The binder, a nanobody, covers a patch of helices and loops on the surfactin synthase thioesterase subunit from Bacillales, where hydrophobic side chains lie among charged ones and glycine-rich stretches of backbone.

Target: MREIKLFCLPYAGGSATAIYGRWKKYLHPQIECFPIELAGRGHRFAEPLYTTWKHAVEELFDLVKPHLDGSPVAFFGYSMGSILAFELAHKMKDWNEQDPVHLFLAARAAPNRQRNRPNIHHLPDRAFLDEVMKMGGTPEEILKHQELLHLFLPVLRADFKMTETYECPAKKVELHCDLSALGGVEDRISREDLLAWSSYTKGNTSVHLFDGSHFFIHEHTEGMIHLIHQKLLHPSLV

Starting nanobody: EVQLVESGGGLVQAGGSLRLSCVASGITLSDSLNAWYRQPPGNERDWVATIIATVERYADSVKGRFTVSRDNAKNTLYLQMNSLEPEDTATYYCWDYDNNIWGQGTLVTVSS

The two are predicted to dock like this:
């Protein structure tokens, strides 16, 4: 029986293995979860940080490529991870002509939508952290202590720079997969911003809203697992 | 279920040593930032030590006396506490950053 390979990409400052590792026990056995760990976090903490999204995508595809054996592939990305998942899906199609069976892109407007937030990656440390705190992704326990902030600041800044300097390159091919765009009801990303992902695939795009702000992922594991099962599995298995 | 469980606390004389343990179930510690915090009686919880990959960081009040470590095979975080002082008296908690999960704590009492 062929398993579906689900590659999962993290939000800025996050560890994919930590975020998605807990999903493994809840995912149906036909779905094999591959958290794609970025340099600079988790067990890769001491590795050099990415300076551009292009270099990140190239390196991350080297982590994906060994798993590409013709089995069905899906990608899940959250915020920064949505950009990476989208680019990796195109990289795969360029490499072996395989479409993913589905894209799950959360908490990120489509690239053809104008960003309404100023870039922050160049701000001085305190101002940068203040802006990150407004987004709600960093626990107060880290924010209270300068020693911990100094551990996290470089990876946060590099990830925001990568996200904020992203310009979607011209694509040689079109994706044909269905796409699920996920958002928080209280986030700054509108339903229209999410639906704009429809311009990036010939397949169908659906929008799924969850209660919460930008980091709704932490409060909706069951709902997101359910959605993944609905989109990837035969109806008799759901 | 996901749990962090601390143990190894107790009563110790000033100048003595204790080793605290934090066993994780339902998550893998080696993929995350792990930390020890402590809550002295009547005070807020305060940071003690952090480990991520091979990097260790310590609060100034414990530098040179405490050592954080992790045994990945046992999925266990440790805090070796030496040269204990009465002001080290607190409930000690382990914390996993990526899952934002705390243990229930283990009490350390340092007598003069």
């Amino acid at each position: 029986m062929r398993e579906i390979k689900l590659f999962c990409l993290p939000y800025a400052g996050g560890s994919a293995t930590a975020i998605y590792g807990r999903w493994k026990k809840y995912l149906h056995p036909q779905i094999e979860c591959f958290p794609i760990e970025l340099a600079g976090r988790g067990h890769r903490f001491a590795e050099p940080l990415y300076t551009t999204w292009k270099h990140a995508v190239e390196e991350l595809f080297d982590l994906v490529k060994p798993h590409l054996d013709g089995s069905p592939v899906a990608f899940f990305g959250y915020s920064m991870g949505s950009i990476l998942a989208f680019e990796l899906a195109h990289k795969m199609k360029d490499w072996n002509e395989q479409d993913p069976v589905h894209l799950f892109l959360a908490a990120r407007a489509a690239p053809n939508r104008q960003r309404n937030r100023p870039n922050i990656h160049h701000l001085p440390d305190r101002a940068f952290l203040d802006e990150v705190m407004k987004m709600g992704g960093t626990p107060e326990e880290i924010l209270k202590h300068q020693e911990l902030l100094h551990l996290f600041l470089p990876v946060l800044r590099a990830d925001f720079k990568m996200t904020e300097t992203y310009e979607c390159p011209a694509k040689k091919v079109e994706l044909h997969c269905d796409l699920s765009a996920l958002g928080g009801v209280e986030d700054r990303i509108s339903r229209e911003d999410l639906l704009a992902w429809s311009s990036y695939t010939k397949g169908n795009t659906s929008v799924h809203l969850f209660d919460g702000s930008h980091f709704f992922i932490h409060e909706h594991t069951e709902g997101m697992i359910h959605l993944i099962h609905q989109k990837l599995l035969h109806p008799s298995l759901v | 279920e996901v749990q962090l469980v601390e143990s190894g606390g107790g009563l110790v004389q000033a100048g003595g040593s204790l080793r605290l343990s934090c066993v994780a179930s339902g998550i893998t510690l080696s993929d995350s930032l792990n930390a020890w915090y402590r809550q002295p009686p009547g005070n807020e919880r305060d940071w003690v030590a952090t480990i991520i990959a091979t990097v260790e960081r310590y609060a100034d009040s414990v530098k040179g006396r405490f050592t954080v470590s992790r045994d990945n095979a046992k999925n266990t975080l440790y805090l070796q506490m030496n040269s204990l002082e009465p002001e080290d008296t607190a409930t000690y908690y382990c914390w996993d950053y990526d899952n934002n999960i705390w243990g229930q704590g283990t009490l350390v009492t340092v007598s003069s």

Residues are numbered sequentially along each chain, not by an antibody scheme. All structures and binding effects here come from a prediction model, so they are presumably reasonable guesses, but none is a measurement. Every mutation is in the binder, and each mutant is compared with the working design, initially the starting nanobody.

What does I52V + D98Y do? Ile52 in CDR2 rests on target Phe45, and Asp98 in CDR3 on target Ala18.

Prediction: The modelled interface improves greatly, and this becomes the working design. Val52 keeps Phe45, while Tyr98 lies across target Gly14, Ser15 and Ala18 and hydrogen-bonds to the backbone of target Gly42. A flat ring plausibly suits these small residues, though the mutations are not separated.

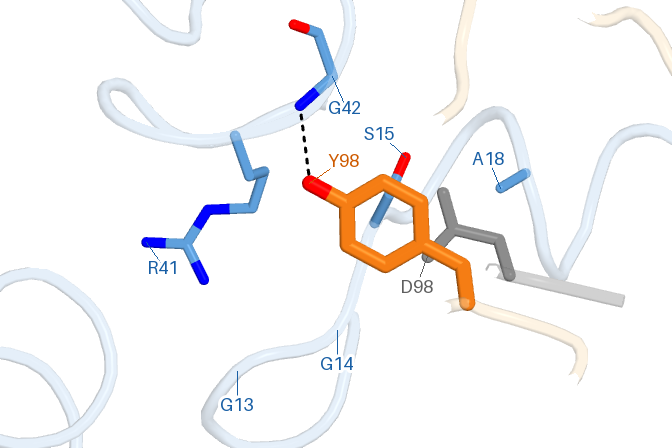
D98Y near target Gly14, Ser15, Ala18 and Gly42, with the old side chain gray, the new one orange and the target blue. Each close-up shows one of several predicted models, with close polar atoms joined by dashes; the text goes by what most predictions agree on, which may be fewer bonds.

What about Y97L in CDR3, where the tyrosine touches target Pro139, Ile142 and Phe152?

Prediction: Modelled binding is essentially unchanged, so Tyr97 stays. Leucine loses Pro139 but keeps the other partners, which may be enough hydrophobic contact.

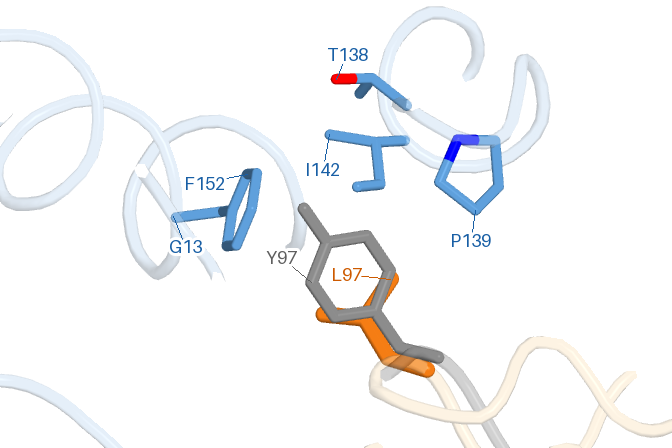
Y97L with target Pro139, Ile142 and Phe152.

How does S30A + R57Y fare? Ser30 in CDR1 grazes target His43, while Arg57 in CDR2 touches target Leu151 and forms a salt bridge with target Glu147.

Prediction: The mutant is a poorer predicted binder and is dropped. Ala30 has no stable partner, and Tyr57 keeps only Leu151. The lost charge pair may contribute, but neither mutation is tested alone.

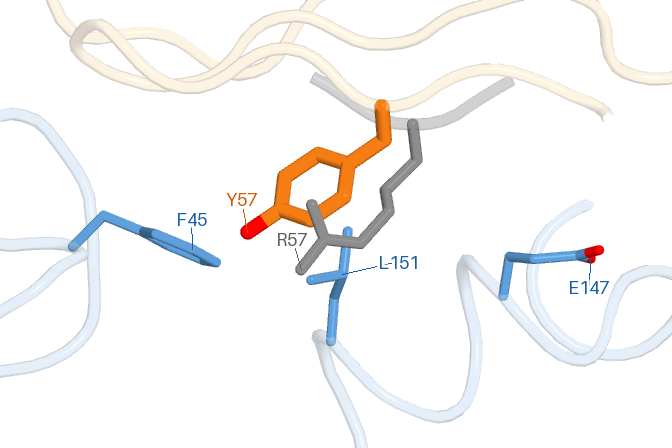
R57Y with target Glu147 and Leu151.

And D31E + Y97L? Asp31 in CDR1 meets target Thr17, and Tyr97 meets target Pro139, Ile142 and Phe152.

Prediction: The predicted effect is neutral, and neither mutation is kept. Glu31 still touches Thr17 and Leu97 again loses Pro139, so the longer acid seems to add nothing.

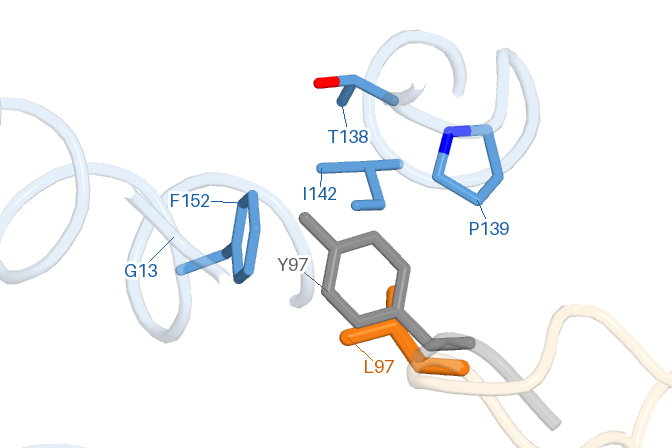
Y97L with target Pro139, Ile142 and Phe152.

What follows from T54D, at a CDR2 threonine with no lasting target contact?

Prediction: The modelled interface is about as good as before, and Thr54 stays. The aspartate finds no partner either, which probably explains the indifference.

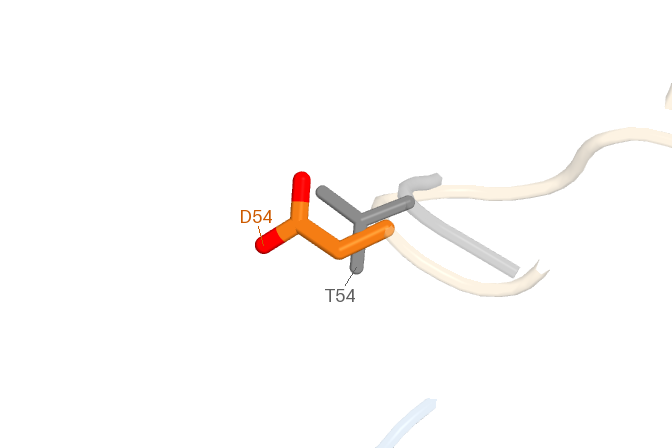
T54D, with no target residue near enough to draw.

What does N99Y do in CDR3, where the asparagine hydrogen-bonds to target Arg22?

Prediction: This mutant is predicted to bind more weakly and is set aside. Tyr99 touches target Ala18 and Arg22 and hydrogen-bonds to the Ala18 backbone, but binder Val2 and Ile27 lose Arg22. The ring may disturb how its neighbours meet the arginine.

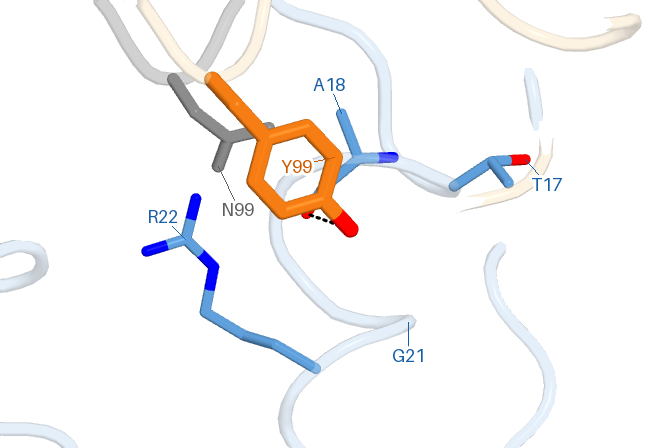
N99Y with target Ala18 and Arg22.

How about I27Y + L33F in CDR1? Ile27 leans on target Arg22, and Leu33 on target Phe152.

Prediction: Computed binding holds level, and the working design stands. Phe33 adds target Leu148 and Leu151, while Tyr27 only brushes Arg22. A gain and a loss may cancel, or both may be minor.

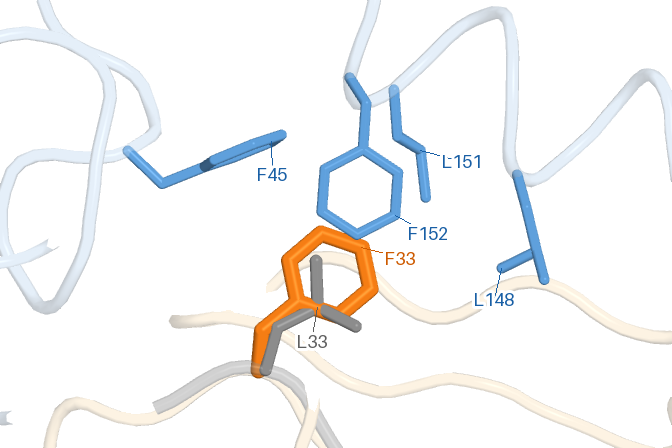
L33F with target Leu148, Leu151 and Phe152.

What happens with I27P + A53R? Ile27 contacts target Arg22, and Ala53 in CDR2 skims target Gly42 and Phe45.

Prediction: The predicted effect is strongly negative, and the pair is discarded. The model cannot place the binder reliably, leaving no contacts to interpret. Proline could distort CDR1, or arginine could crowd the target loop.

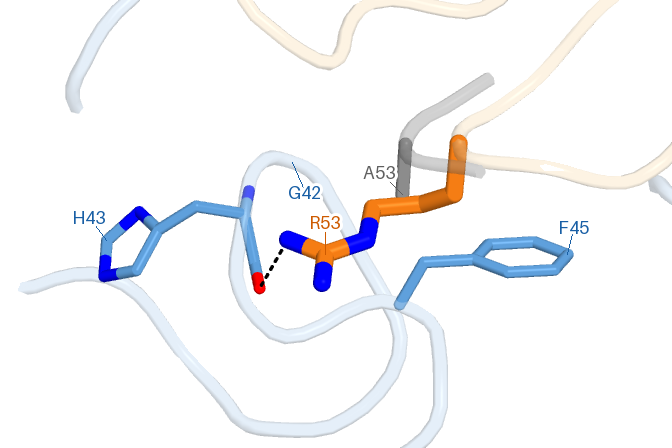
A53R near target Gly42, His43 and Phe45.

What about Y98L? Tyr98 covers target Gly14, Ser15 and Ala18 and hydrogen-bonds to the target's Gly42 backbone.

Prediction: This is a far poorer predicted binder, with no dependable binding orientation, so Tyr98 stays. Leucine offers neither a flat ring nor a hydroxyl, suggesting that hydrophobicity alone is insufficient here.

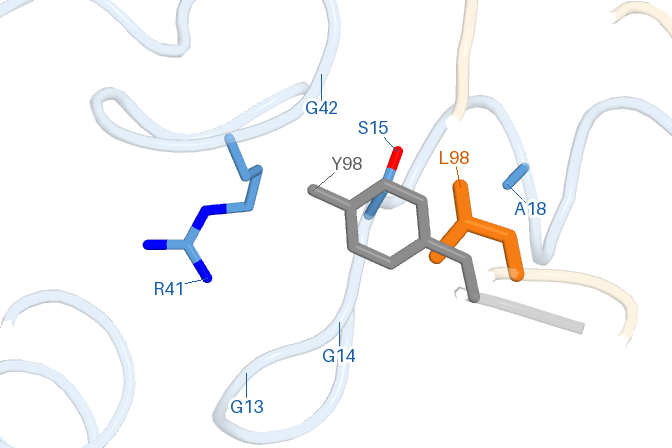
Y98L near target Gly14, Ser15, Ala18 and Gly42.

How does S30W + L33F compare? Ser30 is just within reach of target His43, and Leu33 touches target Phe152.

Prediction: Modelled binding hardly moves, and neither mutation is adopted. Trp30 settles against His43 and Phe33 adds target Leu151, so the contacts do not explain the lack of gain.

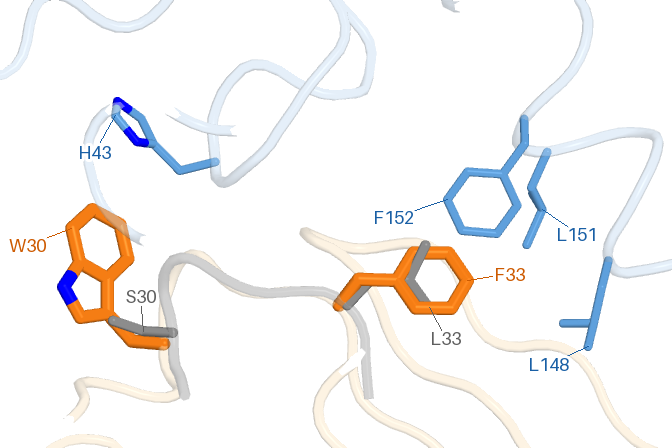
S30W + L33F with target His43, Leu151 and Phe152.

What does N99W make of the site where Asn99 hydrogen-bonds to target Arg22?

Prediction: The modelled interface deteriorates, so Asn99 remains. Trp99 lies against Arg22 without the hydrogen bond, binder Ile27 again loses that arginine, and binder Arg57 loses its salt bridge. Like tyrosine, tryptophan may be too bulky here.

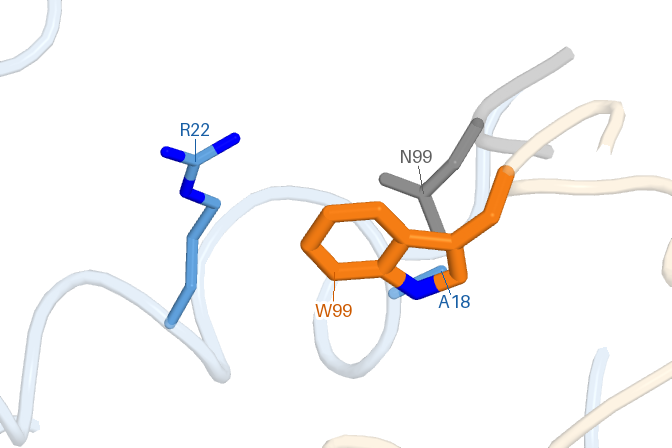
N99W with target Ala18 and Arg22.

And L33W + Y97F? Both old residues touch target Phe152, and Tyr97 also meets target Pro139 and Ile142.

Prediction: The mutant is predicted to bind more tightly and becomes the working design. Phe97 keeps the same partners, while Trp33 spans target Phe45, Ile142, Leu151 and Phe152. The indole may fill this hydrophobic patch better than leucine or phenylalanine, though removing the Tyr97 hydroxyl could also help.

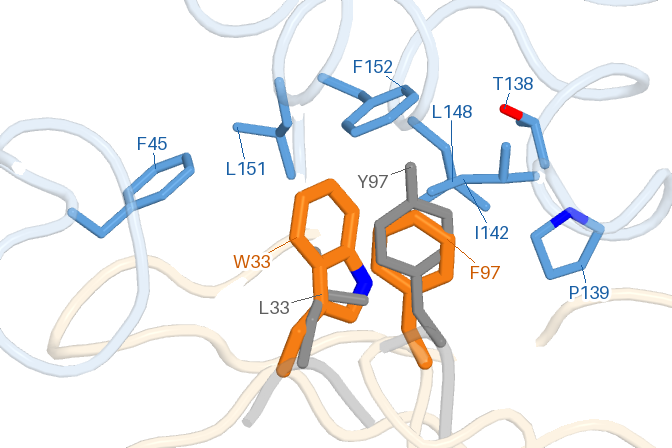
L33W + Y97F with target Phe45, Pro139, Ile142, Leu151 and Phe152.

What does D31N do, now that Asp31 rests against target His43?

Prediction: There is no clear predicted effect, and Asp31 stays. Asn31 touches target Gly42 as well as His43. The negative charge appears dispensable.

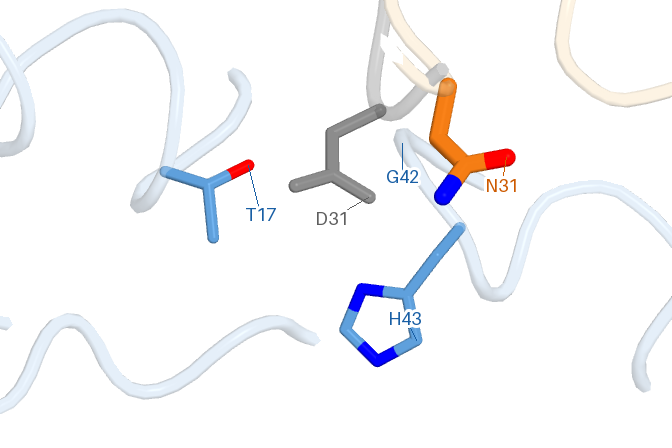
D31N with target Thr17, Gly42 and His43.

How does R57K + Y98D fare? Arg57 currently touches target Leu151, while Tyr98 covers target Ser15 and Ala18 and bonds to the target's Gly42 backbone.

Prediction: The mutant is predicted to bind much more weakly and is dropped. Lys57 keeps Leu151, but Asp98 retains only Ser15, and binder Asn99 loses its bond to target Arg22. Given Y98L, losing the tyrosine is the likelier cause, although lysine may contribute.

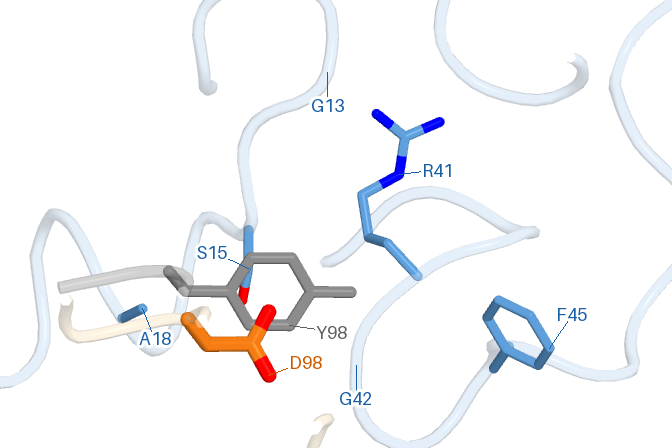
Y98D with target Ser15, Ala18 and Gly42.

What about F97W, where the phenylalanine nestles against target Pro139, Ile142 and Phe152?

Prediction: The predicted effect is negative, so Phe97 remains. Trp97 has the same partners, but binder Asn99 loses its bond to target Arg22 and binder Asn100 leaves Pro139. The larger ring may nudge the rest of CDR3 out of place.

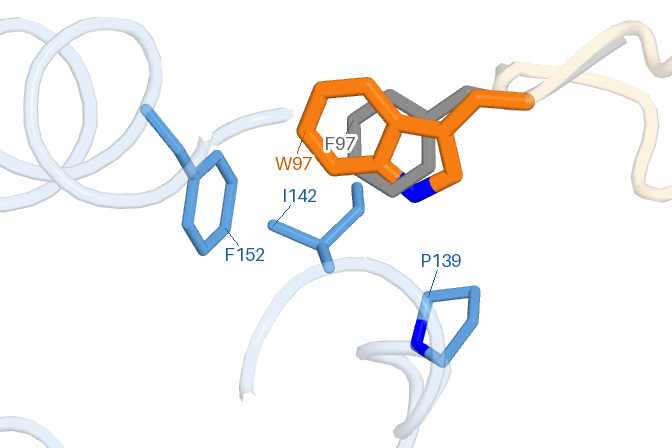
F97W with target Pro139, Ile142 and Phe152.

What comes of T50I + N100D? Thr50 in CDR2 touches target Leu148, and Asn100 in CDR3 touches target Pro139.

Prediction: The result is a poorer predicted binder, which is not kept. Both contacts survive, but Asp100 sits near the like charge of target Glu141, and binder Tyr98 loses its hydrogen bond. Repulsion is a plausible cause, though Ile50 cannot be excluded.

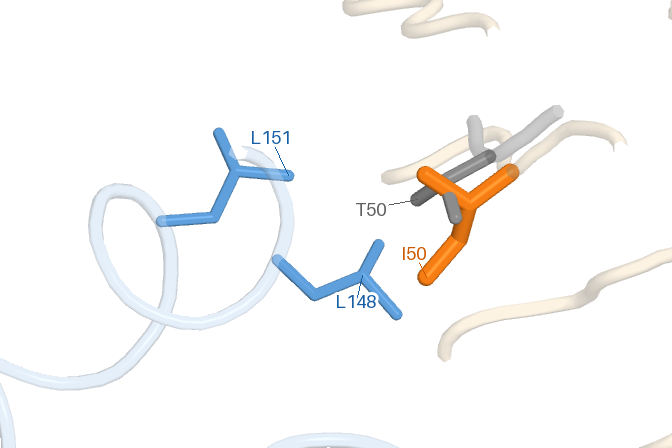
T50I with target Leu148 and Leu151.

What does N99L do, given the hydrogen bond from Asn99 to target Arg22?

Prediction: The modelled interface improves, and Leu99 is carried forward. It trades the hydrogen bond for nonpolar contact with target Ala18 and Arg22. Leucine probably fits against the alanine and the arginine's aliphatic stem without the bulk of the aromatic rings tried earlier.

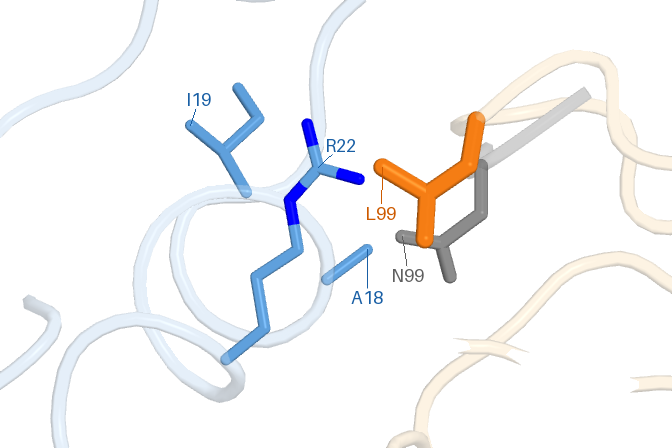
N99L with target Ala18, Ile19 and Arg22.

The best design overall carries L33W + I52V + Y97F + D98Y + N99L. It is a far better predicted binder than the start, with a confidently modelled interface.

Final nanobody: EVQLVESGGGLVQAGGSLRLSCVASGITLSDSWNAWYRQPPGNERDWVATIVATVERYADSVKGRFTVSRDNAKNTLYLQMNSLEPEDTATYYCWDFYLNIWGQGTLVTVSS

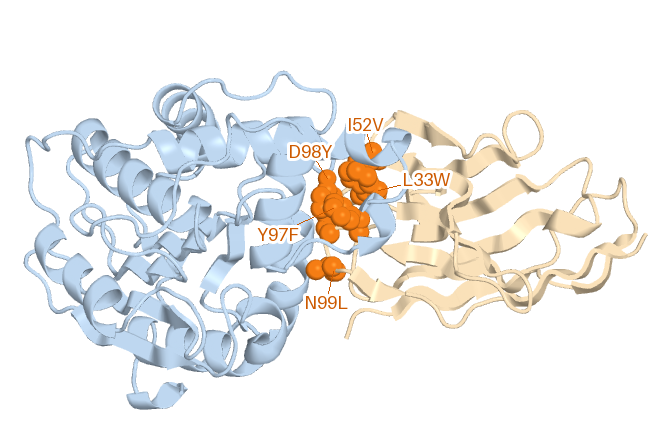
The final complex, with the target pale blue, the binder pale orange and the mutated side chains as orange spheres.

The predictions favor, most clearly, tyrosine at binder position 98, lying over target Ser15 and Ala18 and bonding to the target's Gly42 backbone. They also favor tryptophan at 33 together with phenylalanine at 97 on the target's hydrophobic patch of Phe45, Pro139, Ile142, Leu151 and Phe152, and a medium-sized aliphatic side chain at 99 against target Ala18 and Arg22.

Around this core, binder Val52 and Val55 cover target Phe45, and binder Arg57 pairs with target Glu147. Framework residues Tyr37, Trp47 and Trp102 meet the target's Glu141 to Leu148 stretch but are untested. Binder positions 31 and 54 tolerate the polar swaps tried.

The predictions argue against leucine or aspartate at 98, tryptophan at 97 and large aromatics at 99. Less certainly, because these come from paired mutations, they discourage an acid near target Glu141, tyrosine at 57, and proline at 27 combined with arginine at 53.